# Substitutions in a minibinder against a Shewanella cytoplasmic protein

The target is a cytoplasmic protein from Shewanella, possibly one domain of it: MTLKALLNQLKTEHKITSAAELAALLAQDKELVQQIKQADAQYWVNFSKQTFDGWYCVATPSNASYHVYYQERGQHCWEEEVFSDQYLAIATVIFASGLFHAE

The starting binder has 77 residues: MSEEDVRALRKNFEKLVERLTPAQRERYEEVLEFLKERIERVKTERDLARLYTYIYIVKMRAKRDSNFDYEAFLEFQ

Modelled complex:
Amino acid sequence: MTLKALLNQLKTEHKITSAAELAALLAQDKELVQQIKQADAQYWVNFSKQTFDGWYCVATPSNASYHVYYQERGQHCWEEEVFSDQYLAIATVIFASGLFHAE
Amino acid sequence: MSEEDVRALRKNFEKLVERLTPAQRERYEEVLEFLKERIERVKTERDLARLYTYIYIVKMRAKRDSNFDYEAFLEFQ
Repeated sequence: MTLKALLNQLKTEHKITSAAELAALLAQDKELVQQIKQADAQYWVNFSKQTFDGWYCVATPSNASYHVYYQERGQHCWEEEVFSDQYLAIATVIFASGLFHAE
Repeated sequence: MSEEDVRALRKNFEKLVERLTPAQRERYEEVLEFLKERIERVKTERDLARLYTYIYIVKMRAKRDSNFDYEAFLEFQ
């Protein structure tokens, strides 16, 4: 299943208007988090460090923090956002990537 | 690419512009005009995702009230 298809299904089942609301949902559903991380995003959203263009949500080795950034041509294109909350980081990268947007 | 996708993208862009002060709109004028033109020409899911990305970046730079290097940004297109 593609990440976009998974997120569209989620959008029809829940009234989510912000990254904070999505993060709250993810905190309650460990299986959904795993589905998001394993869904096919065609390199547009990545949960581990890669060389491809796209958005990244990567944990430090200690899992003390989570870094959200956009990468193009092997470089960070703007300031990273750093989160202590895993679910807010995942939700943030999903909203920033344009794959999930509220009305 | 559906008309609904483009409409949602345009709405997202319009919300960004509404949140900017007049000074910010002037400061970011070139990137805002770029975005406005590209939204109407989006043809692929990749283009759609990139435009959401650019809107998000402008939003975050405006939120931090920091200067935006439009030329450096466009070099990565």

All structures and shifts in binding described here come from computation, not measurement.

## 1. Y52T and Q77D

Binder Y52, on helix 3, rests against target G98 and H101 and hydrogen-bonds to the latter. Q77, at the binder's end, only grazes target R73. As for Y52T with Q77D, predicted binding ends up about as good as before, so the starting design remains the reference, the design to beat.

T52 touches only target G98, and D77 has no lasting partner. New contacts from binder D5 to target K4 and binder A8 to target H101 may offset the lost ring.

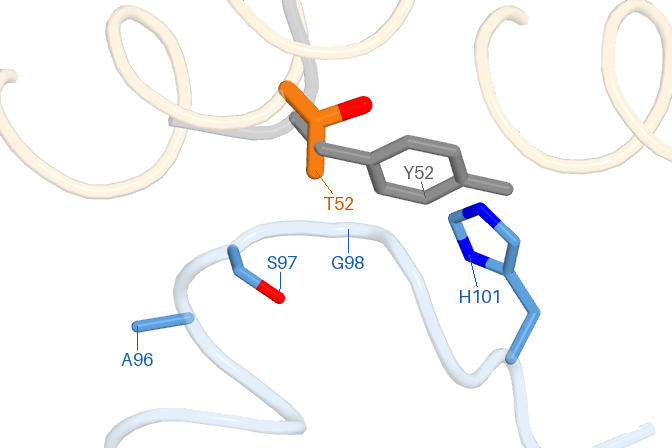
Y52T near target G98 and H101, with the old side chain gray, the new one orange and target residues blue. These views use one predicted model apiece and draw its polar contacts as dashes; the description keeps to bonds found in a majority of the models.

## 2. L48D and I57F

On binder helix 3, L48 makes no regular target contact, while I57 leans on target W78. What L48D and I57F do, basically, is leave predicted binding about where it was. Neither is kept.

F57 reaches target W55, Y70, W78 and E79, while D48 stays unengaged. Broader contact evidently need not improve a design, though the substitutions could be cancelling out.

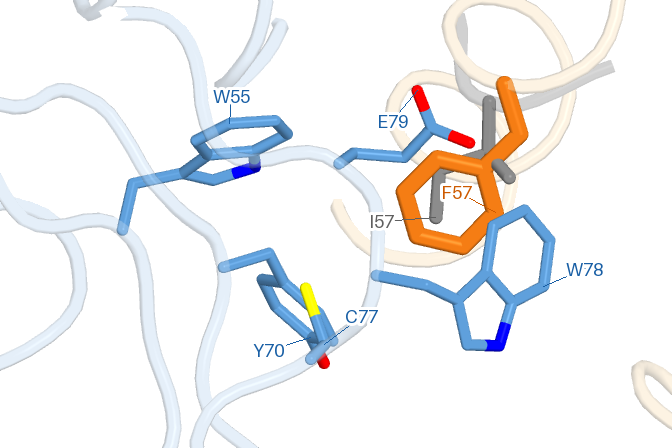
I57F near target W55, Y70, W78 and E79.

## 3. Y52F

This substitution removes the hydroxyl from the binder ring lying against target G98 and H101. If Y52F is tested, it is predicted to come out ahead. It becomes the reference.

F52 keeps both neighbors without the hydrogen bond, suggesting that the hydroxyl is dispensable. Binder D5 and A8 gain the same contacts as in step 1, so those alone hardly explain the improvement.

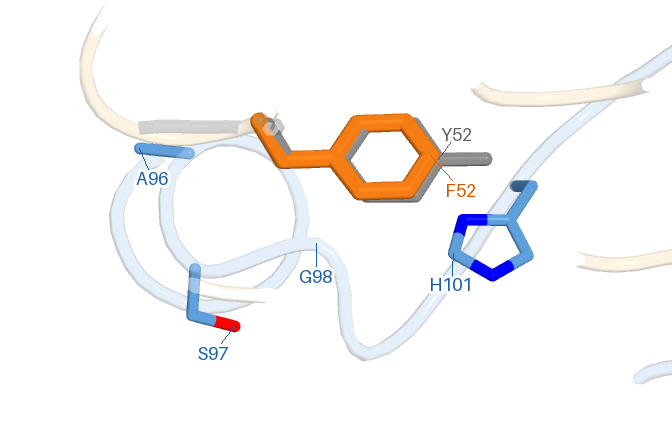
Y52F beside target G98 and H101.

## 4. E45D and T53M

On helix 3, binder E45 forms a salt bridge with target K4. Binder T53 hydrogen-bonds to target W55 and nestles against it and Y70. Given E45D and T53M, the model expects greatly diminished binding, and the reference stands.

The binder cannot be placed reliably. Methionine may crowd the target's rings, or the shorter aspartate may fall short of the lysine.

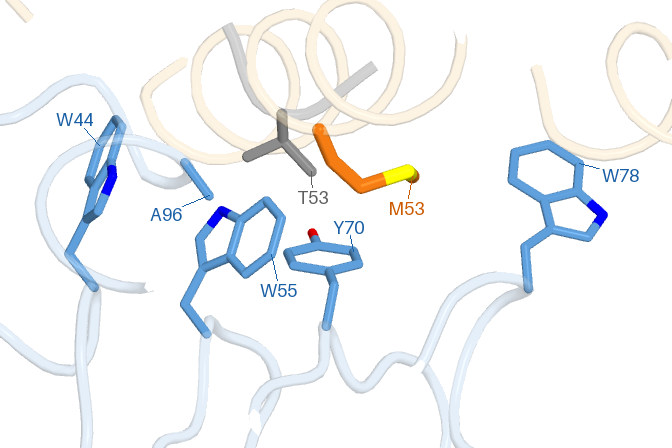
T53M near target W55, Y70 and A96.

## 5. A8L and T53S

Binder A8, on helix 1, touches target H101, and binder T53 sits against target W55 and Y70. Here's the takeaway for A8L with T53S: predicted binding improves. Both enter the reference.

L8 still meets target H101. S53 keeps the hydrogen bond to target W55 and adds one to the backbone of target A96. Dropping threonine's methyl may let the hydroxyl settle closer, and leucine offers more nonpolar surface, but their contributions cannot be separated.

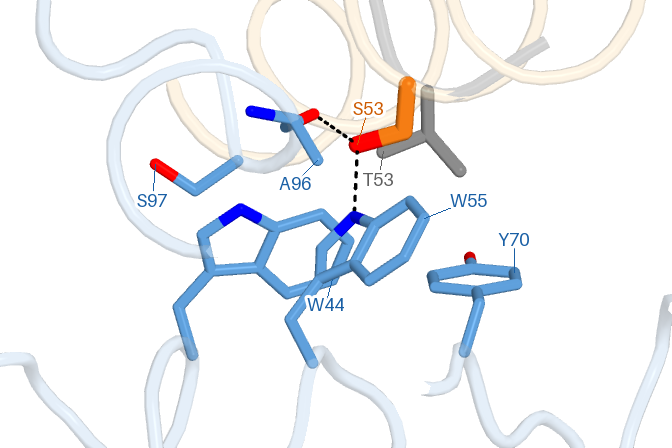
T53S near target W55, Y70 and A96.

## 6. F52H

Binder F52 covers target G98 and H101. The modeled complex suggests that F52H loosens binding relative to the reference, so phenylalanine stays.

H52 touches the same residues, but binder D5 loses its salt bridge to target K4. A more polar ring plausibly pays more to shed water here, which also fits phenylalanine's advantage over tyrosine.

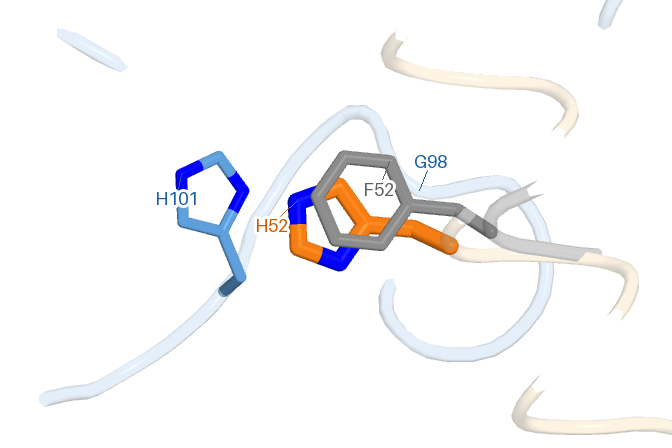
F52H beside target G98 and H101.

## 7. D5Q and A49S

Binder D5, on helix 1, pairs with target K4 and touches target H101. Binder A49, on helix 3, abuts target W44. As for D5Q with A49S, predicted binding ends up far worse, and both are dropped.

Q5 only brushes its former partners, while S49 still meets the tryptophan. Losing the charge pair may be responsible, as may pressing a hydroxyl against a nonpolar surface.

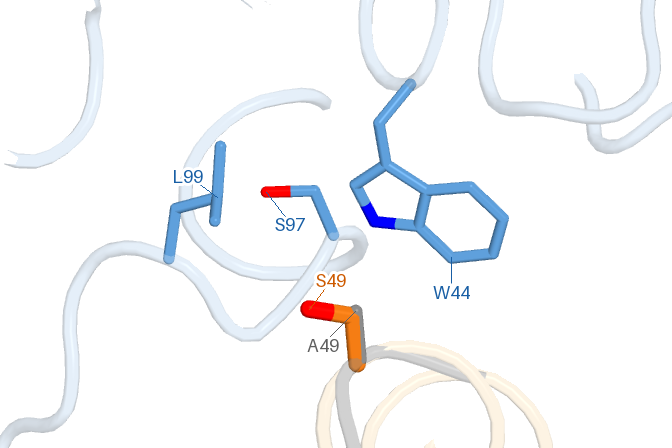
A49S near target W44, S97 and L99.

## 8. R46M and F76Y

On helix 3, binder R46 lies against target W44 and hydrogen-bonds to the backbone of target Q42. Binder F76 touches target Q75 and C77. What R46M and F76Y do is reduce predicted binding, so the reference is unchanged.

M46 retains target W44 but not the hydrogen bond, and Y76 disengages. Salt bridges vanish from binder D5 and E45 to target K4, and from binder K11 to target E103. Either substitution might shift how the binder sits.

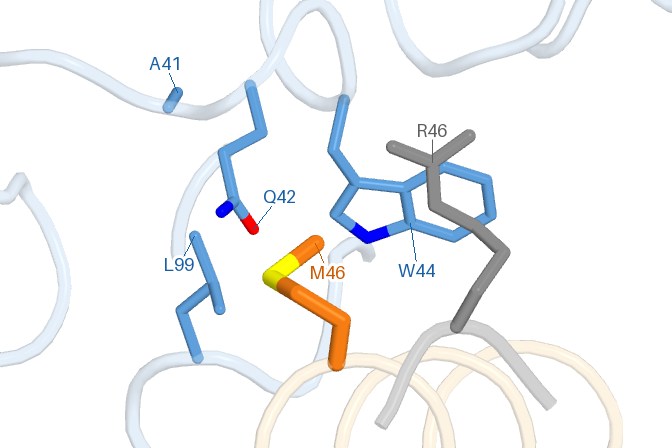
R46M near target Q42 and W44.

## 9. V31M and R50Y

Binder V31, on helix 2, has no stable target contact. Binder R50, on helix 3, touches target W44, forms salt bridges with target D53 and E72, and hydrogen-bonds to target Y70. If V31M with R50Y is tested, it is expected to come out far ahead. This becomes the reference.

Y50 lies among target W44, Y70 and W78, and binder R46 now bonds to the backbone of target D53. Aromatic packing may outweigh salt bridges, for which water competes. M31 remains off the interface, making Y50 the likelier cause, though this is not isolated.

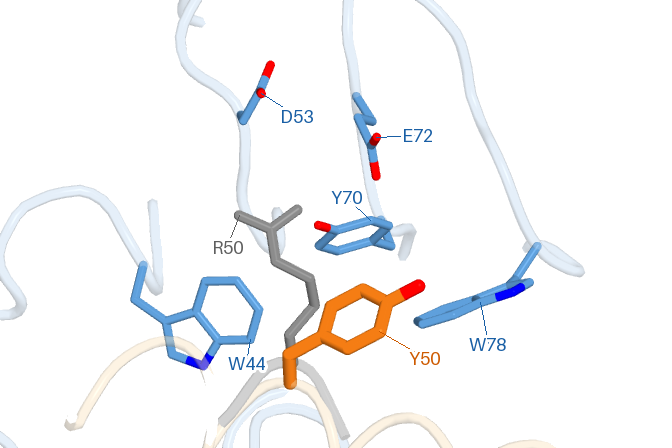
R50Y near target W44, D53, Y70, E72 and W78.

## 10. S53Q and R64A

Binder S53 now touches target W55 and W78, hydrogen-bonding to W55 and the target backbone at A96 and S97. Farther along helix 3, binder R64 pairs with target E79. Given S53Q and R64A, the model expects sharply diminished binding. Neither is retained.

No dependable arrangement of the complex emerges. Glutamine may be too long for serine's niche, and alanine cannot form a salt bridge.

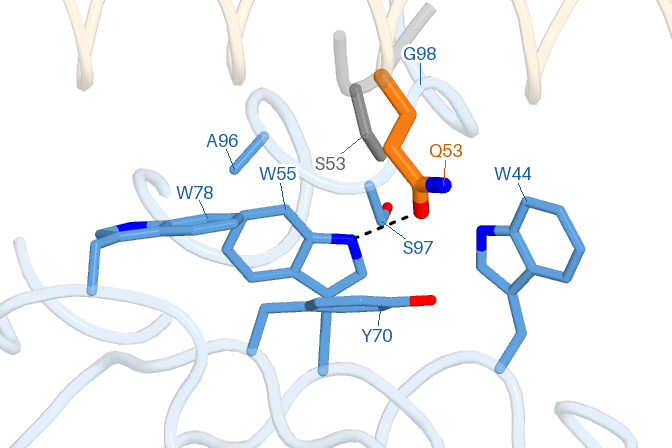
S53Q near target W55, W78, A96 and S97.

## 11. R46E

Binder R46 rests on target W44 and donates a hydrogen bond to the backbone of target D53. The takeaway for R46E is that predicted binding deteriorates severely, so arginine stays.

E46 holds neither contact, and binder A49 and Y50 also lose target W44. Glutamate cannot donate that bond and may be repelled by target D53, apparently unsettling the whole patch.

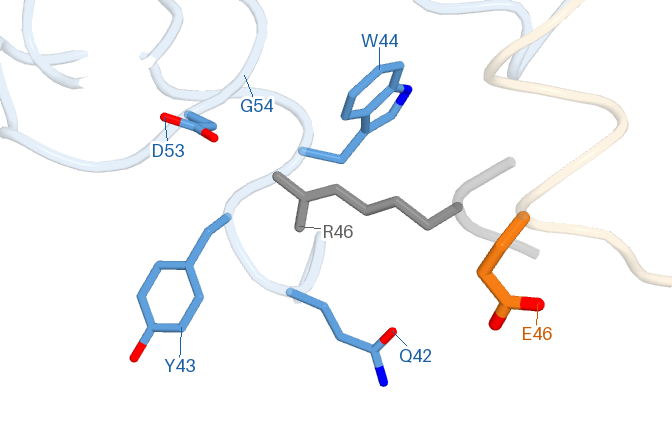
R46E near target W44 and D53.

## 12. F52L and Y54R

Binder F52 contacts target G98 and H101, while nearby binder Y54 contacts target W78. The modeled complex suggests that F52L with Y54R greatly loosens binding, and the reference holds.

L52 keeps only target G98, R54 finds no consistent partner, and binder Y50 and S53 lose target W78. Flat rings probably suit these surfaces better, though either substitution could dominate.

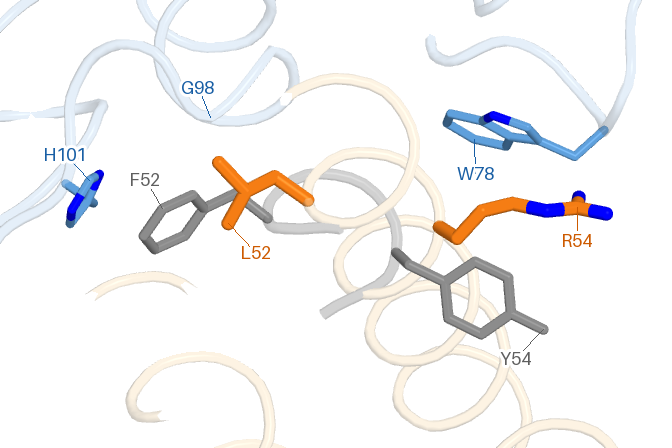
F52L and Y54R near target W78, G98 and H101.

## 13. M31L and R46Y

Binder M31 has no regular target partner, whereas binder R46 engages target W44 and the D53 backbone. As for M31L with R46Y, the binder is predicted to end up binding far worse. Both are discarded.

L31 stays off the interface, Y46 scarcely reaches target W44, and target K4 loses its salt bridges to the binder. A rigid ring seems a poor replacement for arginine's flexible reach, although M31L may contribute.

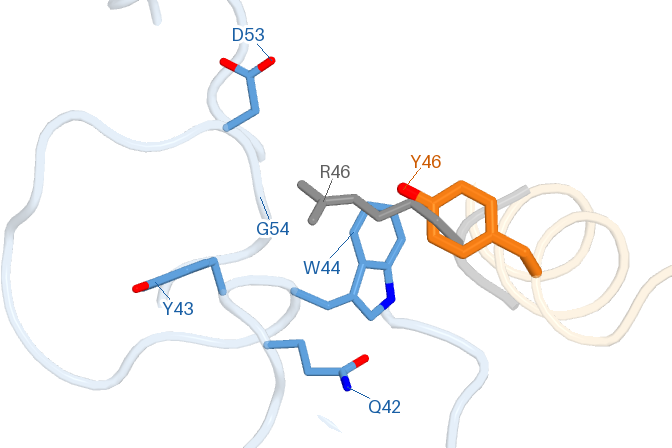
R46Y near target W44 and D53.

## 14. E45R and Y54E

Binder E45 pairs with target K4, and binder Y54 leans on target W78. If E45R with Y54E is tested, it is predicted to fall far behind the reference, which stays.

The binder's placement is too uncertain to read contacts. Arginine may repel the target lysine, while glutamate would put a charge beside the tryptophan.

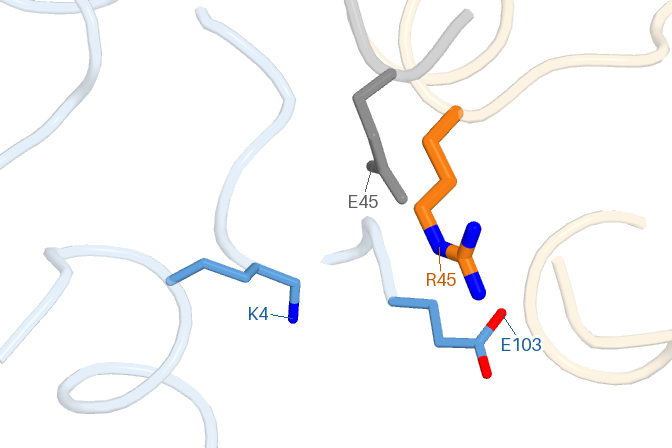
E45R near target K4 and E103.

## 15. R19Y and R46G

Binder R19, on helix 1, makes no persistent target contact, while binder R46 spans target W44 and the D53 backbone. Given R19Y and R46G, the model expects much weaker binding. Neither is carried forward.

Neither new residue engages the target, and binder S53 and Y54 lose target W78. Removing the side chain at 46 is the likelier cause, especially as glycine also tends to destabilize helices.

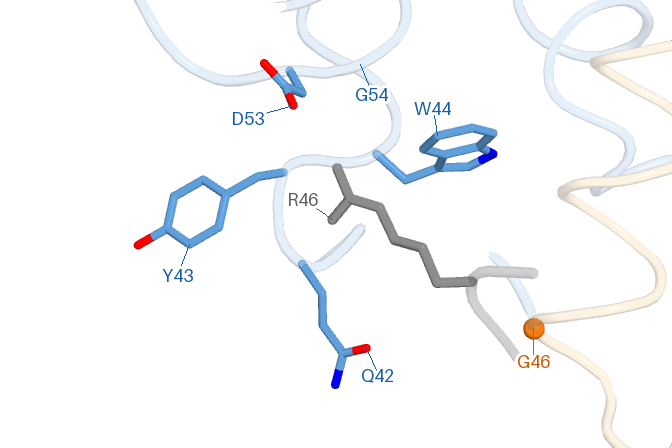
R46G near target W44 and D53.

## 16. F52E and S53Y

Binder F52 lies over target G98 and H101, and binder S53 bonds to target W55, A96 and S97. Here's the takeaway for F52E with S53Y: predicted binding deteriorates greatly, leaving the reference in place.

No trustworthy bound structure results. Glutamate may bring charge to a patch that favors a nonpolar ring, and tyrosine probably overfills serine's space.

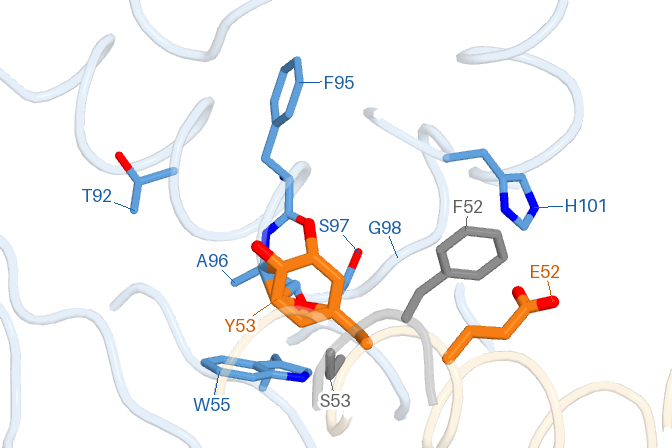
F52E and S53Y near target W55, A96, S97, G98 and H101.

## What the predictions favor

The best design is the reference from step 9, carrying A8L, V31M, R50Y, Y52F and T53S, and it is predicted to bind far better than the start: MSEEDVRLLRKNFEKLVERLTPAQRERYEEMLEFLKERIERVKTERDLAYLFSYIYIVKMRAKRDSNFDYEAFLEFQ

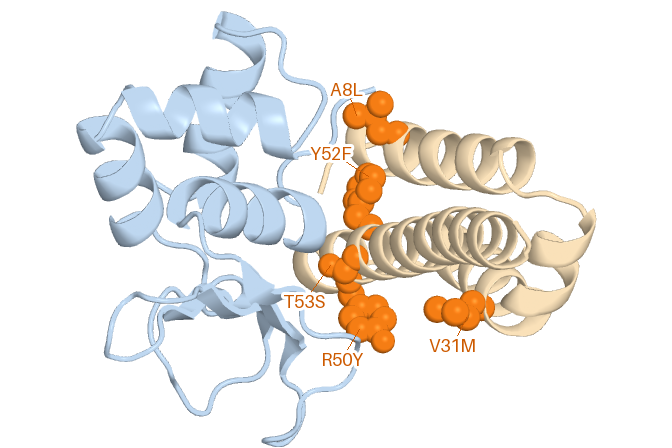
The final complex, with the target pale blue, the binder pale orange and side chains that differ from the start as orange spheres.

Binder helix 3 carries most of this confidently modeled interface. Single substitutions give the clearest evidence, favoring arginine at 46 against target W44 and the D53 backbone, and phenylalanine at 52 against target G98 and H101. Paired substitutions point to a small hydrogen-bonding serine at 53, alanine at 49, and tyrosines at 50 and 54 against the target's aromatic cluster.

Around that center, the predictions favor acidic binder residues at 5 and 45, facing target K4. Binder R61 and R64 pair with target E79, and binder Y56 bonds to target E81, though none is varied alone.

The changes to avoid are those that accompany predicted losses: replacing binder R46, enlarging position 53, putting histidine or a charge at 52, charging position 54, and removing the acids that face target K4.